A protein surface that mixes aromatic rings, amides and charges poses a compound problem: its partner must shelter the nonpolar groups while compensating polar ones for the water they lose. Here the surface belongs to a C1q domain-containing protein from Dreissena polymorpha, and the binder is an antibody Fv. Every structure and binding effect described, however plausible, is computed rather than measured.

Target sequence: MANLDHTVEVLHVNQRIEFNNVMLNTGGGYSSSGLFIAPVSGTYLFAFSIHMNRYQQIFTQLMINGNPVNSAITESFSNYGDTQGTAVSIAYVNAGWHVWVEMFHDQQTRIEGSYGGSSFCGTLLA

Starting Fv: VH: EVQLVESGAEVKKPGSSVKVSCKASGGDFRKGMISWVRQAPGQGLEWMGRILPGMNHARYAQKFQGRVTITADESTSTAYMELSSLRSEDTAVYYCAREGSGSGGWALAYWGQGTTVTVSS VL: QSALTQPASVSGSLGQSVTISCTGTSSELDDDSYVSWYQQHPGKAPNLMIYDSNRFSGVSNRFSGSKSGNTASLTISGLQAEDEADYYCSSQLNPAKEVFGGGTKLTVL

Co-folded model of the target and the binder:
Amino acid sequence: MANLDHTVEVLHVNQRIEFNNVMLNTGGGYSSSGLFIAPVSGTYLFAFSIHMNRYQQIFTQLMINGNPVNSAITESFSNYGDTQGTAVSIAYVNAGWHVWVEMFHDQQTRIEGSYGGSSFCGTLLA
Amino acid sequence: EVQLVESGAEVKKPGSSVKVSCKASGGDFRKGMISWVRQAPGQGLEWMGRILPGMNHARYAQKFQGRVTITADESTSTAYMELSSLRSEDTAVYYCAREGSGSGGWALAYWGQGTTVTVSS
Amino acid sequence: QSALTQPASVSGSLGQSVTISCTGTSSELDDDSYVSWYQQHPGKAPNLMIYDSNRFSGVSNRFSGSKSGNTASLTISGLQAEDEADYYCSSQLNPAKEVFGGGTKLTVL
């Protein structure tokens, strides 16, 4: 499991989200650069959350072996309204496949790193 | 460079529908938000709605809820705006516009040439 | 919501400065709104000039934008003949709502 330790600003299209504060890394497949490399083939659960405050929006996708699997849409409709978009996915992943979260939208935006609301986790189920 | 080319002018009768196309080139069509903005003769700009093509995610201005449908076809890099139940007040130039990379989220950096829709009996 | 309030017209002499105002209610335009400015010449599509106090690529430094409270301002210094156009502000308070001003016709004397 990993989260952000700071607010990330000036995101670019196709930018990988680097959940750099690594809190749990059993099996060692995850790097603070935001990349998970599956150590074994199997059925995995992945979840990620994106936290925003202010008049912003971001569209993010879970990528498995270069293919989009699931998406989160995070939109803040007020100056004082925090919002959080979450995606949960179950997928079969081959050993050595890369898994990451990336920005889809072609706009400059930011992701809140305060309060631990932006995070990524994954686990082997079977 | 992003370029937007809209379909040709249309003349419509009241009560009918119009569907305007907006073909994009340059950039990644899937990842650029496309808005539709209209301008009646001698009037100002009016935002109608927008779509993120790669996620089929559309939002509409309240005034147009129920009459407007915005769609996108990734295979042709073309966005569409369909306005139904046309009235004479819908006579306007209809623009598509795309948000620019790094231009601050919301700004409409690239514009089509505009499509004139005339509604008359 | 109503359109943002702009003066219907402003004028200035060549080489002078002019300021165009854009005012909304607190639900339309505040310190955290994203405000943009567009220039439109007759018969042409609008052009983005200013977004959130930044100049768009290729826009002269004679154009500047500012915002305070419920009012945004576009200032054009060193007026030139090609600056004669219609100018629109827009304010976006949330991803589902954008409001344009009524437009201002700038005449260069």

Binder residues are marked HC (heavy chain) or LC (light chain), and unmarked residues are the target's. Numbering is sequential along each chain. Each candidate is built from and compared with the baseline, the best design so far.

The first candidate carries HC Gly32→Tyr in CDR-H1, where the glycine only grazes Asp106. On this mutation the prediction is that binding stays about level, and the baseline stands. The tyrosine merely brushes His105, so its ring apparently finds little to engage.

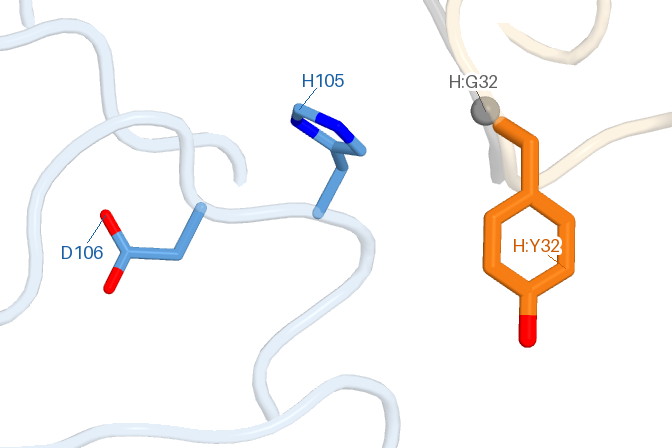
HC Gly32→Tyr beside His105 and Asp106, with the old side chain gray, the new one orange and target residues blue. Dashes in these pictures mark polar contacts in a single prediction; the description keeps to bonds found in a majority of the models.

HC Arg30→Ala comes paired with LC Pro95→Val. The CDR-H1 arginine skims Phe104, while the CDR-L3 proline rests against Gln57, Glu75 and Phe77. Once both are introduced, the modelled interaction weakens. No reliable pose emerges. Losing the proline's rigidity may loosen its loop, but either mutation could be responsible.

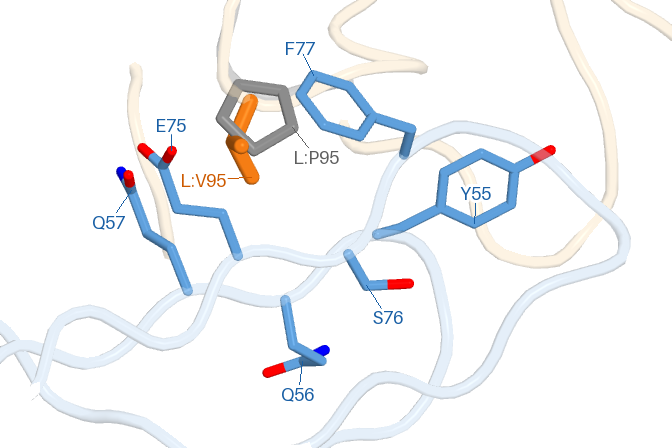
LC Pro95→Val among target residues including Gln57, Glu75 and Phe77.

LC Asn94→Phe replaces a CDR-L3 amide lying against Tyr55 and Phe77. Versus the baseline, this candidate is predicted to bind worse. Its placement is uncertain, so contacts offer no explanation. One possibility is that a ring is too bulky here, even with aromatic neighbours.

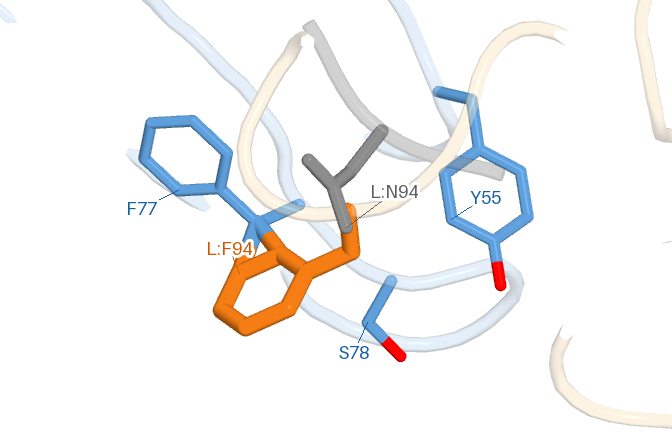
LC Asn94→Phe with Tyr55, Phe77 and Ser78.

The next candidate combines HC Ser103→Arg with LC Asn94→Gly. The CDR-H3 serine has no lasting target contact, and the asparagine meets Tyr55 and Phe77. If these mutations are made, predicted binding is far better, and the candidate becomes the baseline. The arginine forms a salt bridge with Glu9 and lies along Leu11. Nearby, HC Ser101 settles against Asp106, and HC Gly102 makes backbone-to-backbone hydrogen bonds with Asp106 and Gln108. LC Gly94 only grazes Tyr55 and Ser76. Arginine's long stem and charged tip plausibly anchor CDR-H3, although neither mutation is tested alone.

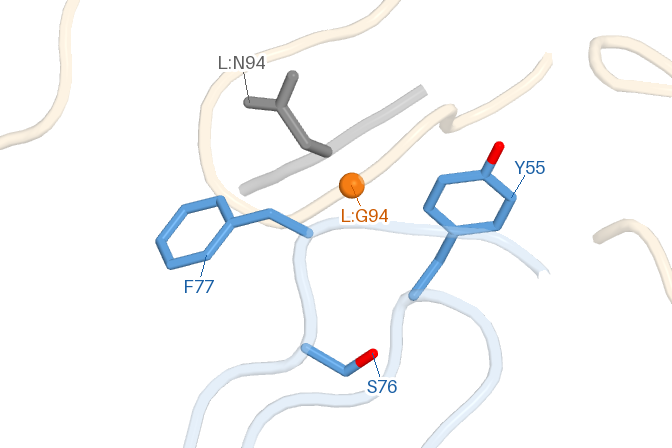
LC Asn94→Gly with Tyr55, Ser76 and Phe77.

HC Met33→Phe alters a CDR-H1 side chain that leans on Phe59. For this mutation, computed binding goes up sharply, and the phenylalanine is carried forward. The ring keeps Phe59 and also reaches Gln57, His105 and Gln107. Hydrogen bonds appear from HC Lys31 to the Phe104 backbone, HC Glu99 to Gln107, and the HC Arg103 backbone to Gln108. Those from HC Lys31 to Asn14 and HC Ser101 to Asp106 lapse, as does HC His57's contact with Ile73. A broad, rigid ring probably fills this space more fully than a flexible thioether.

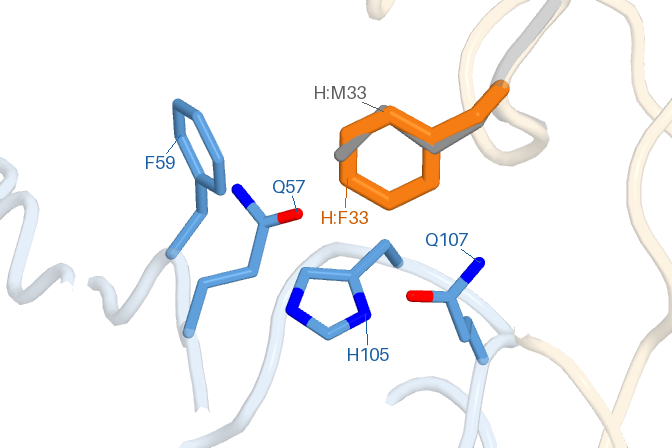
HC Met33→Phe among Gln57, Phe59, His105 and Gln107.

HC Arg50→Ala is tried with HC Gly100→Asp. The CDR-H2 arginine hydrogen-bonds to Gln57 and Gln107, and the CDR-H3 glycine lightly touches Asp106 and Gln107. Once the pair is introduced, the predicted interaction weakens greatly. The complex has no dependable geometry. Alanine cannot replace the arginine's hydrogen bonds, and the new carboxylate may repel Asp106, so both could contribute.

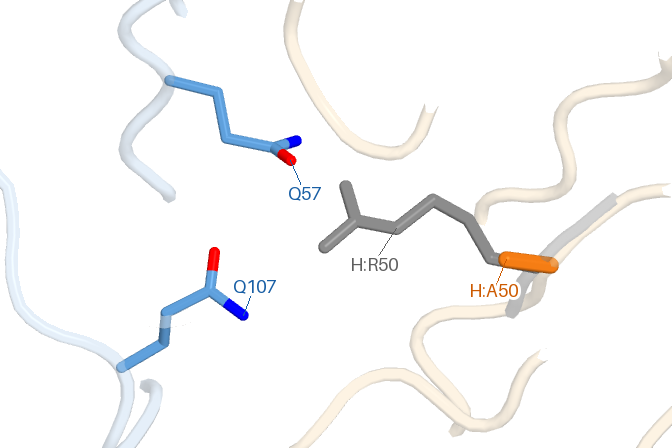
HC Arg50→Ala, laid onto the baseline's pose, with Gln57 and Gln107.

HC Arg50→Ser and HC Arg59→Ile both fall in CDR-H2. The former arginine bonds to Gln57 and Gln107, while the latter forms a salt bridge with Glu75 and rests on Phe77. Versus the baseline, the candidate is expected to bind far worse, and it cannot be placed with confidence. Serine is probably too short to reach the glutamines, and isoleucine offers Glu75 no charge. Their separate costs are unknown.

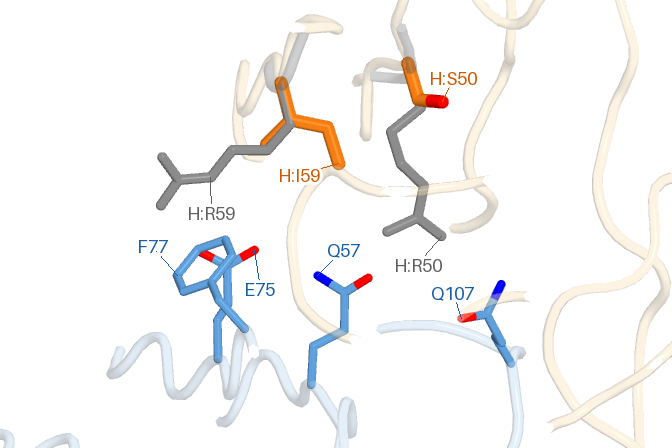
HC Arg59→Ile and HC Arg50→Ser, laid onto the baseline's pose, with Gln57, Glu75, Phe77 and Gln107.

HC Phe33→Ile puts a branched aliphatic group in place of the ring touching Gln57, Phe59, His105 and Gln107. If it is made, modelled binding is far poorer. Isoleucine retains only Phe59, and HC Arg103 loses its salt bridge with Glu9, although HC Arg50 gains one with Glu75. As with methionine, hydrophobicity alone seems insufficient without the ring's shape.

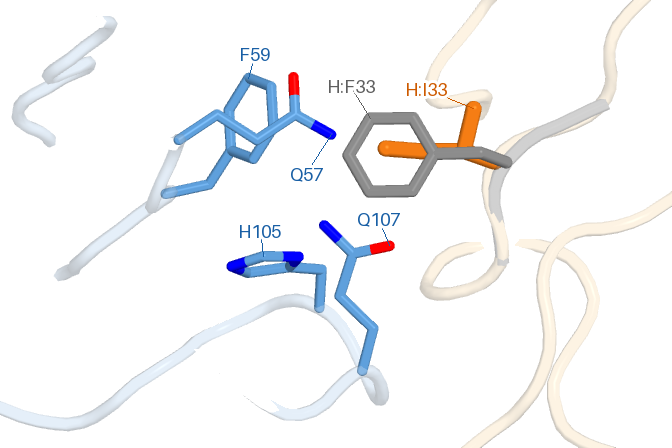
HC Phe33→Ile among Gln57, Phe59, His105 and Gln107.

Another candidate joins HC Gly105→Ser to LC Asp32→Glu. The CDR-H3 glycine hydrogen-bonds through its backbone to Gln107, and the CDR-L1 aspartate nestles against Arg54, Tyr55 and Asn79. With this pair, predicted binding goes down steeply. The serine scarcely reaches Gln107, and the glutamate keeps only Asn79. LC Leu93 also leaves Tyr55, and LC Ala96 leaves Phe77. Both mutations add only a little bulk, which suggests a close fit at one or both sites.

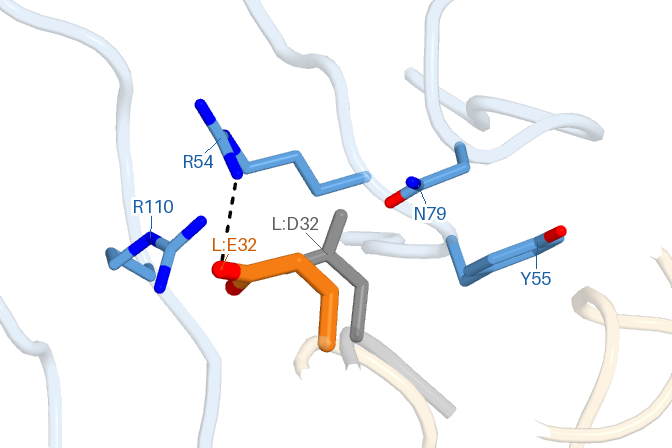
LC Asp32→Glu with Arg54, Tyr55, Asn79 and Arg110.

HC Trp106→Glu accompanies LC Leu93→Asp. The CDR-H3 indole covers Gln56, Gln57 and Gln107, and the CDR-L3 leucine abuts Tyr55. Once these acids are introduced, the computed interaction weakens severely. The glutamate only skims Gln107 and the aspartate Tyr55, while HC Phe33 parts from Gln57. A new hydrogen bond from HC His57 to Glu75 evidently does not compensate. The carboxylates likely provide less packing surface and cost more to dehydrate.

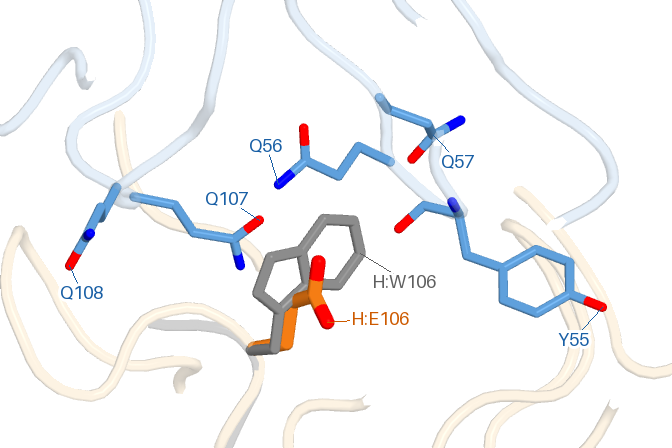
HC Trp106→Glu among target residues including Gln56, Gln57 and Gln107.

HC Leu52→Gly is combined with HC Gly105→Ser. The CDR-H2 leucine sits against Phe59, Phe104 and His105, and the glycine's backbone bonds to Gln107. Versus the baseline, this candidate is modelled as binding far worse. No trustworthy arrangement is found. Removing the leucine could leave a cavity among the rings, though the serine may share the blame.

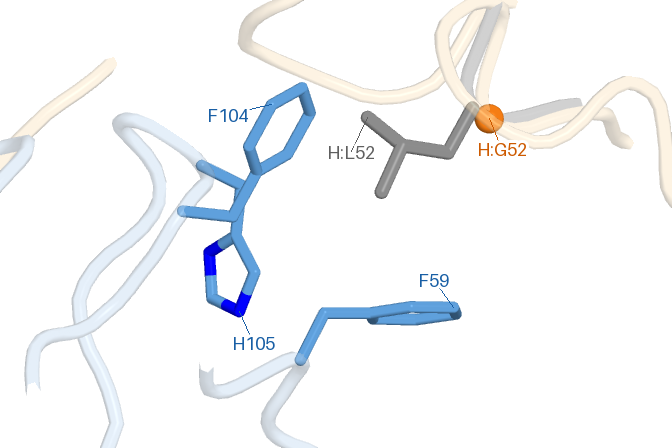
HC Leu52→Gly, laid onto the baseline's pose, with Phe59, Phe104 and His105.

HC Arg98→Pro comes with LC Tyr34→Phe. The arginine, at the base of CDR-H3, forms a salt bridge with Asp106, and the CDR-L1 tyrosine hydrogen-bonds to Gln56. If both are made, binding is expected to be far poorer. Neither replacement stays in contact with the target. HC Arg103 loses Glu9 and Leu11, and HC Trp106 leaves Gln56 while gaining a hydrogen bond to Gln107. Beyond the loss of polar groups, proline may distort CDR-H3.

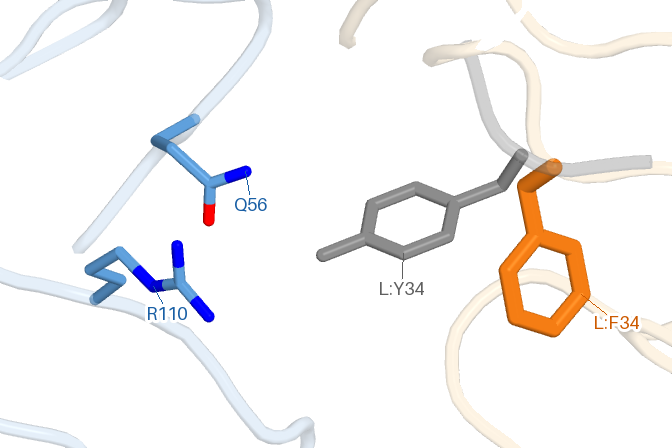
LC Tyr34→Phe with Gln56 and Arg110.

HC Gly105→Asp, made alone, replaces the glycine whose backbone bonds to Gln107. Here computed binding goes down by a wide margin. The aspartate just brushes Gln107, HC Trp106 loses Gln56, and LC Asp32 loses Arg54. Serine also forfeits the backbone bond, so the likely requirement is glycine's small size or conformational freedom, more than neutrality.

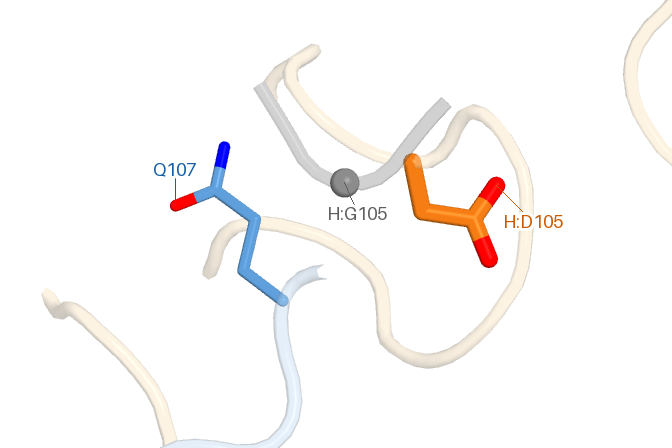
HC Gly105→Asp beside Gln107.

HC Phe33→Lys substitutes a flexible, charged chain for the ring amid Gln57, Phe59, His105 and Gln107. Once it is introduced, the predicted interaction weakens greatly. Lysine hydrogen-bonds to Gln57 and Gln107 and lies against the latter, but gives up Phe59 and His105. The backbone bonds from HC Arg103 to Gln108 and HC Gly105 to Gln107 also disappear. The new polar contacts apparently cannot repay the lost aromatic packing.

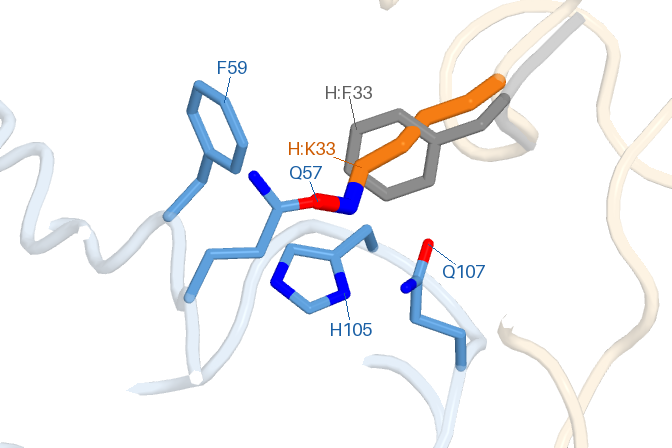
HC Phe33→Lys among Gln57, Phe59, His105 and Gln107.

The best design overall carries HC Met33→Phe, HC Ser103→Arg and LC Asn94→Gly. It is predicted to bind far better than the starting Fv, and its interface is modelled with confidence.

Final Fv: VH: EVQLVESGAEVKKPGSSVKVSCKASGGDFRKGFISWVRQAPGQGLEWMGRILPGMNHARYAQKFQGRVTITADESTSTAYMELSSLRSEDTAVYYCAREGSGRGGWALAYWGQGTTVTVSS VL: QSALTQPASVSGSLGQSVTISCTGTSSELDDDSYVSWYQQHPGKAPNLMIYDSNRFSGVSNRFSGSKSGNTASLTISGLQAEDEADYYCSSQLGPAKEVFGGGTKLTVL

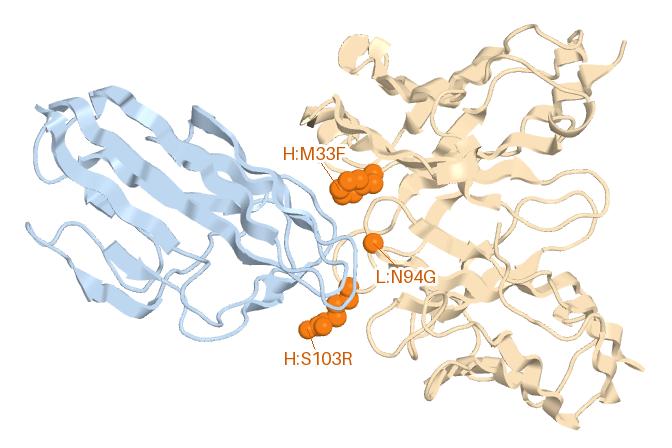
The whole final complex, with the target pale blue, the binder pale orange and side chains that differ from the start as orange spheres.

The predictions favor an aromatic ring at HC 33, spanning Gln57, Phe59, His105 and Gln107, and glycine at HC 105, bonding through its backbone to Gln107. Single mutations support both choices.

Paired mutations point, less firmly, to the rest. Arginine suits HC 103, HC 98 and HC 59, opposite Glu9, Asp106 and Glu75 respectively, and HC 50, where it donates hydrogen bonds to Gln57 and Gln107. Large nonpolar side chains suit HC 52 and HC 106. Around Tyr55, Gln56 and Phe77, the favored arrangement keeps LC Asp32, LC Tyr34, LC Leu93 and LC Pro95, with a small residue at LC 94.

The predictions disfavor aliphatic or positively charged substitutes for the ring at HC 33, a side chain at HC 105 and a bulky ring at LC 94. They also caution against removing the interface arginines or placing acids where nonpolar side chains cover the target.